Interviewer: The target is a helix-turn-helix transcriptional regulator from Enterococcus: MNSLKKARIEKGLSQKEAAKGIGISYSLLVKLENGLRGASDKNKVKIALFYDSTVQDIFFENSITNGEGVAR

The starting antibody Fv, with heavy (HC) and light (LC) chains each numbered sequentially, is: VH: EVQLVESGGGLVQPGGSLRLSCAASGFTSSILFMHWVRQAPGKGLEWVAYIFDWVNIRSYADSVKGRFTISADTSKNTAYLQMNSLRAEDTAVYYCARRDHNFRSFRSFTNSWYFDYWGQGTLVTVSS VL: DIQMTQSPSSLSASVGDRVTITCRASQSISNRLAWYQQKPGKAPKLLIYSASTLHSGVPSRFSGSRSGTDFTLTISSLQPEDFATYYCQQSRSPPWTFGQGTKVEIK

The predicted pose of the binder on its target:
Amino acid sequence: MNSLKKARIEKGLSQKEAAKGIGISYSLLVKLENGLRGASDKNKVKIALFYDSTVQDIFFENSITNGEGVAR
Amino acid sequence: EVQLVESGGGLVQPGGSLRLSCAASGFTSSILFMHWVRQAPGKGLEWVAYIFDWVNIRSYADSVKGRFTISADTSKNTAYLQMNSLRAEDTAVYYCARRDHNFRSFRSFTNSWYFDYWGQGTLVTVSS
Amino acid sequence: DIQMTQSPSSLSASVGDRVTITCRASQSISNRLAWYQQKPGKAPKLLIYSASTLHSGVPSRFSGSRSGTDFTLTISSLQPEDFATYYCQQSRSPPWTFGQGTKVEIK
Repeated sequence: MNSLKKARIEKGLSQKEAAKGIGISYSLLVKLENGLRGASDKNKVKIALFYDSTVQDIFFENSITNGEGVAR
Repeated sequence: EVQLVESGGGLVQPGGSLRLSCAASGFTSSILFMHWVRQAPGKGLEWVAYIFDWVNIRSYADSVKGRFTISADTSKNTAYLQMNSLRAEDTAVYYCARRDHNFRSFRSFTNSWYFDYWGQGTLVTVSS
Repeated sequence: DIQMTQSPSSLSASVGDRVTITCRASQSISNRLAWYQQKPGKAPKLLIYSASTLHSGVPSRFSGSRSGTDFTLTISSLQPEDFATYYCQQSRSPPWTFGQGTKVEIK
């Protein structure tokens, strides 16, 4: 389960509820959670805003190539 | 020299309309986001609305929802607050305010809105 | 909405005094709290963000702390320029609510 899907489940939201809250289509959120499509930078920011998280934690968690820290 | 300058305040009758502008200058990023915060005379601060234009997000306080509309013109680095159906309780100094637009990195961006830049304020008076 | 209860509403103090202002959130906001100073006729000025991080250019006599949902602004030795109204603000989620303010007056 990727960090994007985990964030939604931790909020107790359906994919439809989350997509509405983020401001993206249901179809796009489903594809993003299933790894069938990458999120644009704009959509990464929208998703991070909605989940009160960071782009790093949702899309790049444990990435060695990034090296950026996230405040807990 | 970072600056936020509000304009468009004035005296208006209840039920009337005003449009406030917030012109931003001295910021290096073209990404425009802006908050409006108001302060009634002798009272505290109340968040009103924000726009994050790049990601097409707008949000409003319940007290103004349906009456106020926030918008932006990124080519002019300007945010607007259209205020309709004004009431006496909307009387306040209106500030535009924003967080540091350099988020160090998109990867560390968070939904934590505190305001390190403020305009001088513009007074809106709604008198019956 | 997250309610921010600030106390006291006002206090009188002398130059050199240690001043403590508290703010309580109605629910958990993690460390997502800011403090502002406002002088009459002027816009608020950010002092502290993330509960305890001092904003650039703010004197070190200002400090912030957190215990659960209780937040404290401390001025270790009050200066003449510190007589102002102070606000807390939760920066966790919209609506980004403010405390009612604390007016710090000269004794």

Designer: Every structure and effect reported here comes from computer prediction of the interface, not from measurement.

Interviewer: In the first trial, does HC N111P with LC P94R make the binder less sticky toward the target?

Designer: No, it is predicted to be about equally sticky. The start has no reliable pose for comparing contacts. Here HC P111 rests on target L49 and T54, and LC R94 forms a salt bridge with target D52, but the starting design remains the current lead.

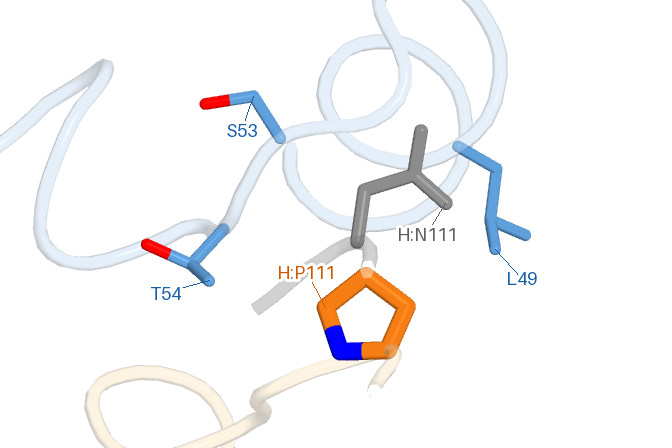
HC N111P near target L49, S53 and T54, with the old binder overlaid on the new pose (old side chain gray, new orange, target blue). Throughout, dashed lines are the polar contacts of just the one model drawn; only those that persist from model to model count as bonds in the text.

Interviewer: How does HC W113F with LC P94R look for binding?

Designer: Unremarkable, with predicted binding about unchanged. HC F113 lies against target L49, and LC R94 again pairs with target D52. A plausible charge pair alone seems insufficient.

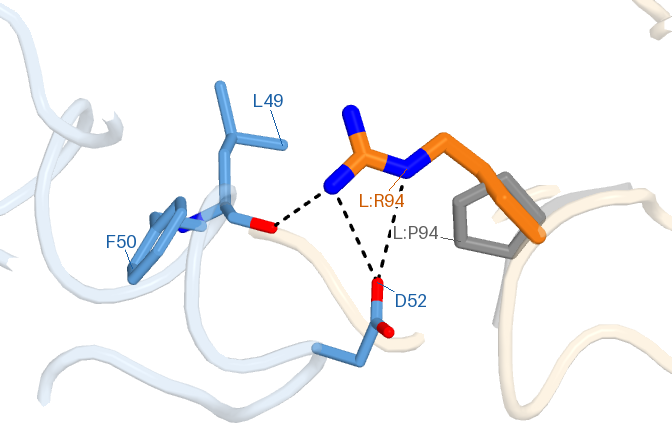
LC P94R near target L49, F50 and D52, with the old binder overlaid.

Interviewer: What consequence does HC F106V/N111P with LC W96Y have?

Designer: Predicted binding becomes stronger, making this the current lead. A pose now emerges, with HC V106 against target D41 and V45, and HC P111 against target L49, D52 and S53. LC Y96 has no consistent contact. Compact side chains may help the CDR-H3 loop settle on this helix, though proline brought no gain in the first trial and the credit cannot be divided.

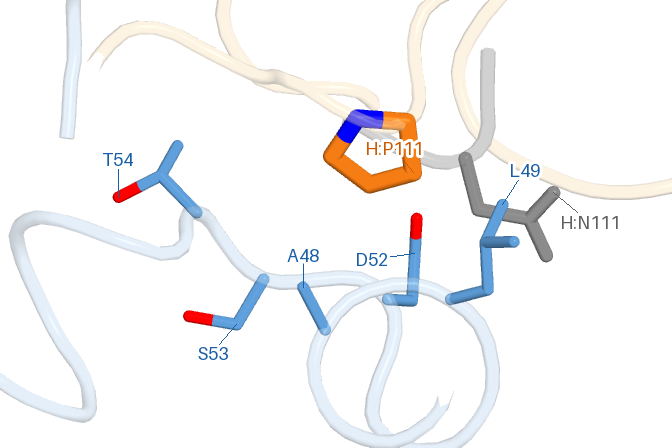
HC N111P near target A48, L49, D52, S53 and T54.

Interviewer: Is the HC R107D/F109L variant with LC S30N predicted to bind more strongly?

Designer: No, it appears to bind more weakly, and loses any dependable pose. In the current lead, HC R107 hydrogen-bonds to target Q56 and S63, while HC F109 covers target V45, A48, L49 and V55. LC S30 only grazes the target. Reversing the charge and shrinking the hydrophobic anchor are the likelier causes.

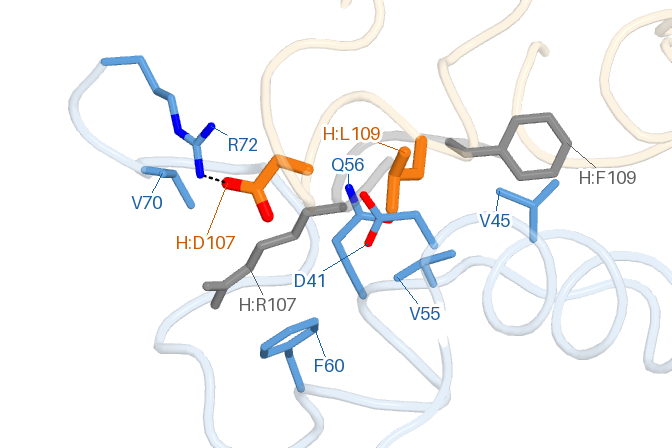
HC R107D/F109L near target D41, V45, V55, Q56 and F60.

Interviewer: Does LC S93R/P94R make the binder less sticky?

Designer: No, its modelled stickiness is similar, so the current lead stays. Neither position had a lasting contact. Now LC R93 brushes target D52 and LC R94 forms a salt bridge with it. However, HC R107 loses its backbone hydrogen bond to target Q56 and HC F109 leaves target A48, perhaps cancelling the benefit.

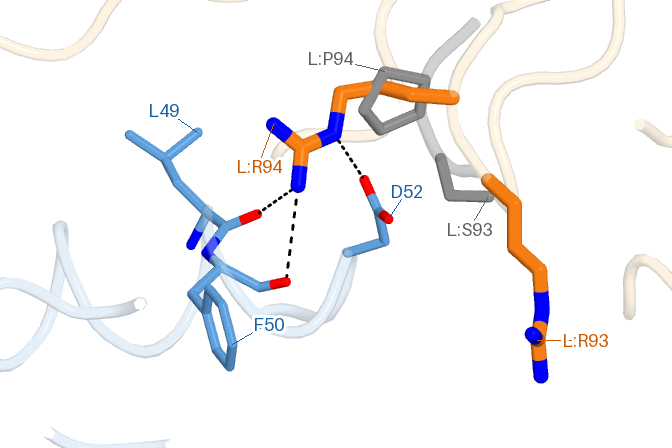
LC S93R/P94R near target L49, F50 and D52, with the old binder overlaid.

Interviewer: How does HC Y50L/I57V look?

Designer: Expected binding hardly changes, and neither replacement is kept. Position 50 of this CDR-H2 loop stays clear of the target, while position 57 trades glancing contacts with target K46 and L49 for packing on target F50. The pose shifts, and HC F52 and V55 leave target V45 as new contacts form, suggesting an even exchange.

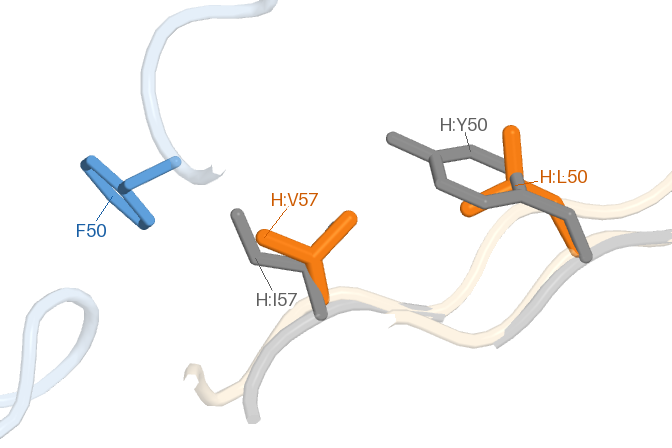
HC Y50L/I57V near target F50, with the old binder overlaid.

Interviewer: What consequence does HC F52M/P111Y have?

Designer: Predicted binding becomes weaker, with no trustworthy pose. HC F52 had covered target V45 and L49, which flexible methionine may do less well than a flat ring. Tyrosine may also be too bulky for the proline's place beside target D52 and S53.

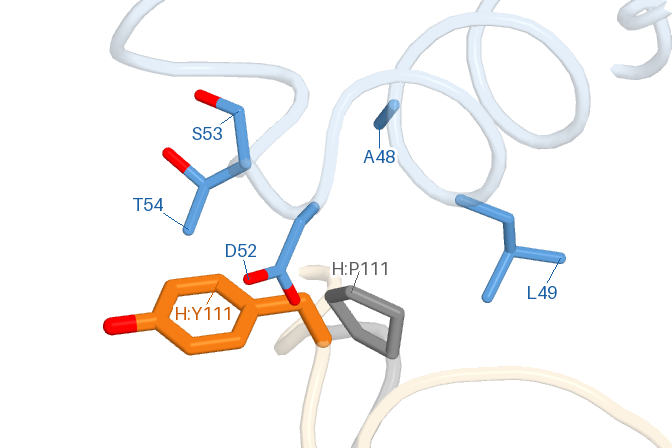
HC P111Y near target A48, L49, D52, S53 and T54.

Interviewer: Is HC V106R/P111W predicted to bind more strongly?

Designer: No, it appears to bind more weakly, again without a settled pose. Arginine could in principle pair with target D41, but the valine it replaces also packed against nonpolar target V45. Enlarging both compact residues may crowd the loop.

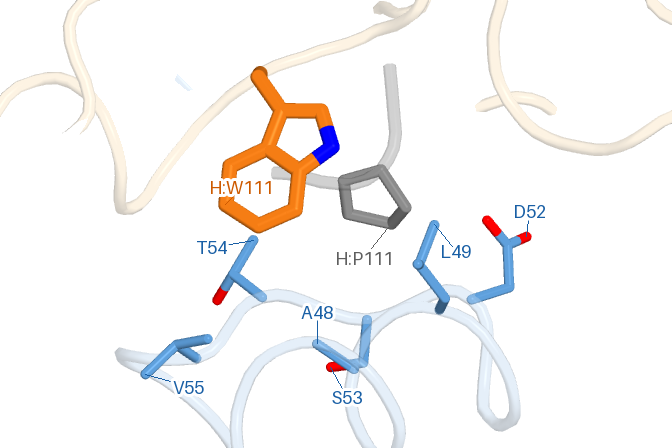
HC P111W near target A48, L49, D52 and S53, with the variant overlaid on the earlier pose.

Interviewer: Does HC R107T/T110V with LC R32K make the binder less sticky?

Designer: No, it is computed to be about as sticky, and the current lead stands. LC K32 preserves the salt bridge to target D52, while HC V110 has only a faint contact with target T54, where threonine packed. The pose shifts, and HC T107 retains target F60 but loses the hydrogen bonds to target Q56 and S63. Those bonds seem dispensable here.

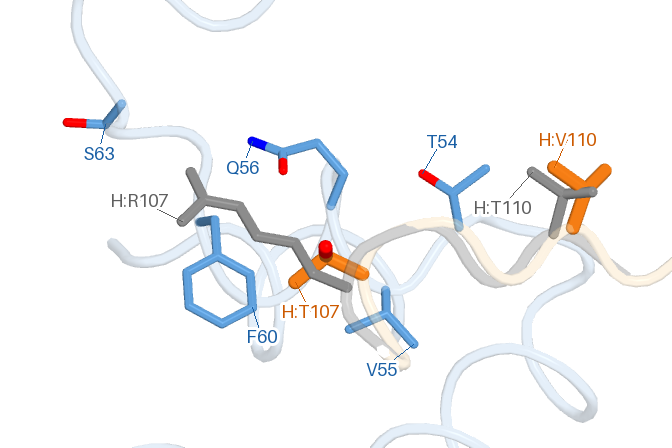
HC R107T/T110V near target T54, V55, Q56, F60 and S63.

Interviewer: How does HC T110D with LC P94R look?

Designer: Very promising: predicted binding improves greatly, and this becomes the current lead. HC D110 packs on target T54 as threonine did, and LC R94 now skims target L49, F50 and D52. LC R32 and R92 lose their salt bridges to target D52, but LC R92 gains a hydrogen bond to its backbone, and HC V106 reaches target V55.

These contacts don't explain so large a gain. Earlier variants containing LC P94R were neutral, which points to the aspartate or the combination.

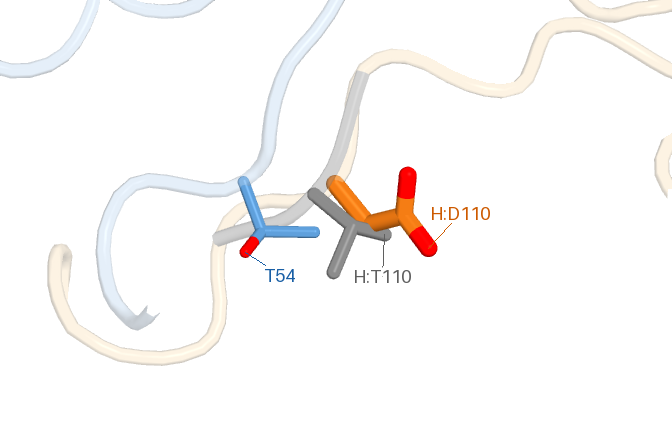
HC T110D beside target T54.

Interviewer: What consequence does HC V55M/R107K have?

Designer: Predicted binding becomes much weaker. HC M55 keeps target K42 and V45 but loses K46, and neighbouring HC W54 comes away from target D41, K42 and V45. HC K107 retains the backbone bond to target Q56 but loses the side-chain hydrogen bonds. Since threonine was tolerated there earlier, I suspect the longer methionine displaces CDR-H2, although neither replacement is isolated.

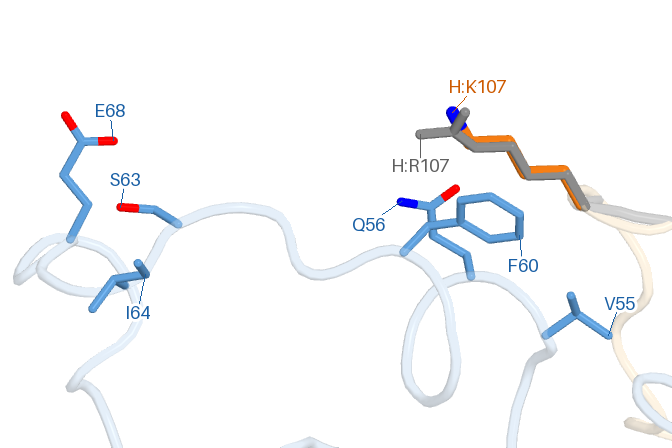
HC R107K near target V55, Q56, F60 and S63.

Interviewer: Is HC I57V with LC S93R predicted to bind more strongly?

Designer: Yes, it appears to, and it becomes the current lead. The shorter HC V57 keeps target L49 and gives up K46. LC R93 packs on target D52 as serine did, possibly adding electrostatic attraction. Both replacements appeared in neutral trials, so their value may depend on context.

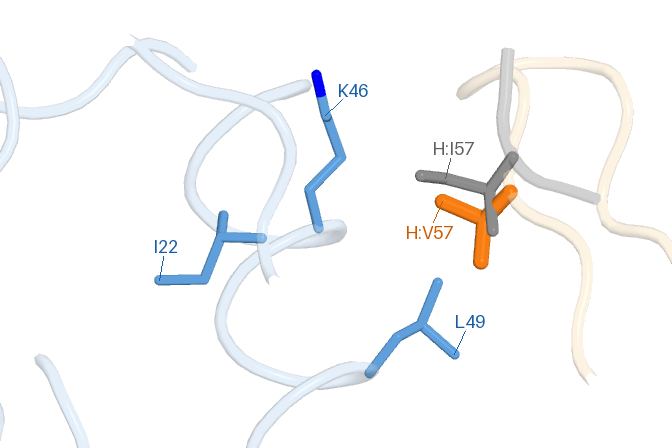
HC I57V near target I22, K46 and L49.

Interviewer: Does HC W54F/P111N make the binder less sticky?

Designer: Yes, far less sticky in the prediction. The smaller ring at HC 54 keeps target V45 but loses K42, and HC N111 lacks the proline's contacts with target D52 and S53. Despite some new contacts elsewhere, HC F52 and V106 leave target V45, and HC R107 loses its backbone bond. Proline's rigidity may help hold the loop in place.

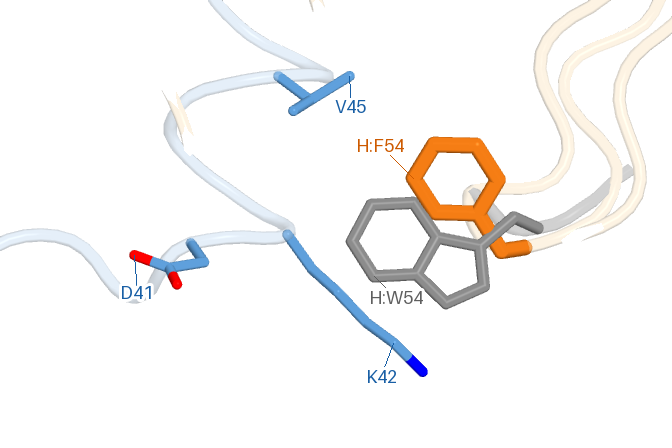
HC W54F near target D41, K42 and V45.

Interviewer: How does HC F52L/P111L look?

Designer: Very poor; predicted binding deteriorates sharply. HC L52 only grazes target V45 and L49, where phenylalanine packed. HC L111 contacts target L49 instead of D52 and S53. The backbone bonds from HC R107 and F109 to target Q56 and V55 vanish, suggesting a displaced CDR-H3.

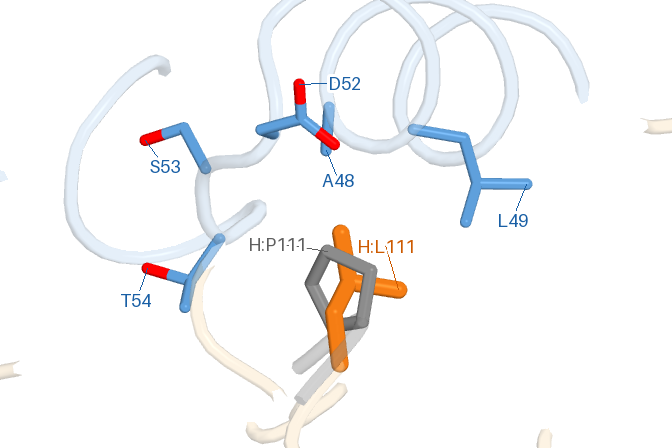
HC P111L near target A48, L49, D52, S53 and T54.

Interviewer: What consequence does HC Y50F/P111L have?

Designer: Expected binding becomes much weaker. HC 50 brushes target L49 with or without its hydroxyl. HC L111 packs on target A48 and L49, and HC F109 loses both, while HC R107 loses its backbone bond. Leucine probably intrudes on the phenylalanine's space, making it the likelier cause.

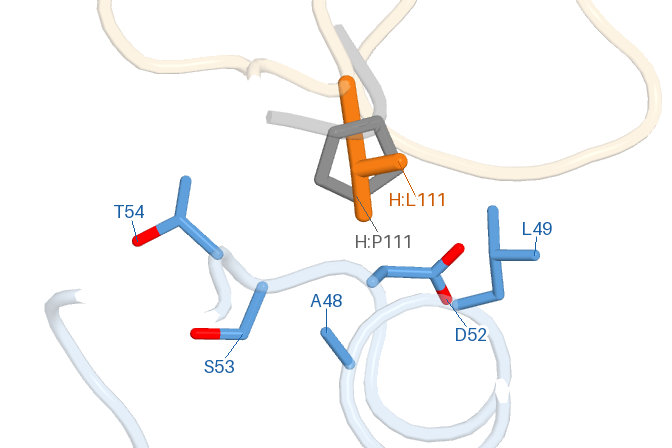
HC P111L beside target A48, L49, D52, S53 and T54.

Interviewer: Is HC R99G/S112N predicted to bind more strongly?

Designer: Yes, it appears to, and both replacements are kept. Neither CDR-H3 position contacts the target consistently, before or after, and HC V106 even loses target V55. The contacts offer no explanation, though loop shape could be involved.

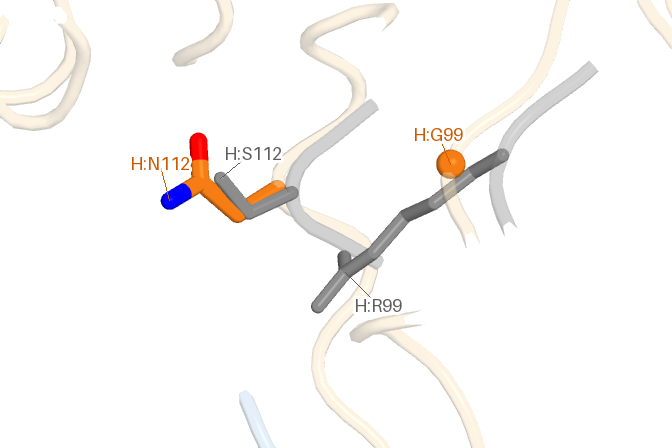
HC R99G/S112N, with no target residue close enough to draw.

Interviewer: Which design is best overall?

Designer: This last one, with a confidently modelled interface and far stronger predicted binding than the start. It carries HC I57V/R99G/F106V/T110D/N111P/S112N and LC S93R/P94R/W96Y.

Its sequence is: VH: EVQLVESGGGLVQPGGSLRLSCAASGFTSSILFMHWVRQAPGKGLEWVAYIFDWVNVRSYADSVKGRFTISADTSKNTAYLQMNSLRAEDTAVYYCARGDHNFRSVRSFDPNWYFDYWGQGTLVTVSS VL: DIQMTQSPSSLSASVGDRVTITCRASQSISNRLAWYQQKPGKAPKLLIYSASTLHSGVPSRFSGSRSGTDFTLTISSLQPEDFATYYCQQSRRRPYTFGQGTKVEIK

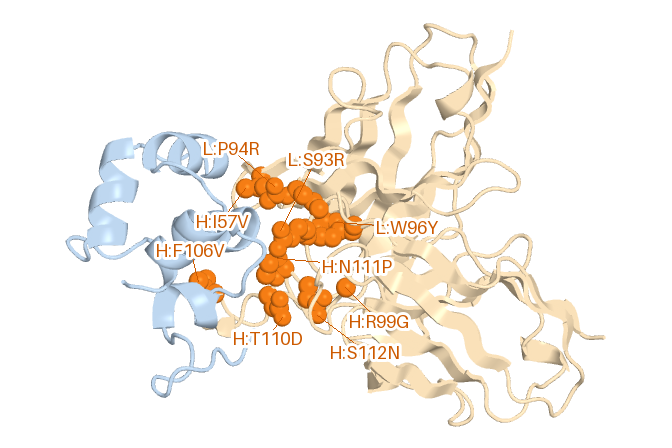
The final complex, with the target pale blue, the binder pale orange and the changed side chains as orange spheres.

Interviewer: What does this target want from a binder?

Designer: The predictions favor covering its helical patch of V45, A48 and L49 with aromatic residues at HC 52, 54 and 109, flanked by compact valines at HC 55, 57 and 106. HC Y50 and W113 also rest on target L49. Alongside, HC F109 and R107 make backbone hydrogen bonds to target V55 and Q56.

At the target's D52 to T54 loop, they favor proline at HC 111, aspartate at HC 110 and nearby arginines at LC 92 to 94, though extra salt bridges alone promise little. Away from the target, HC G99 and N112 are favored together.

The replacements came in groups, so individual blame is uncertain, but the predictions argue against giving up the HC 111 proline, shrinking the aromatic anchors, lengthening HC 55 or 106, or putting an acid at HC 107.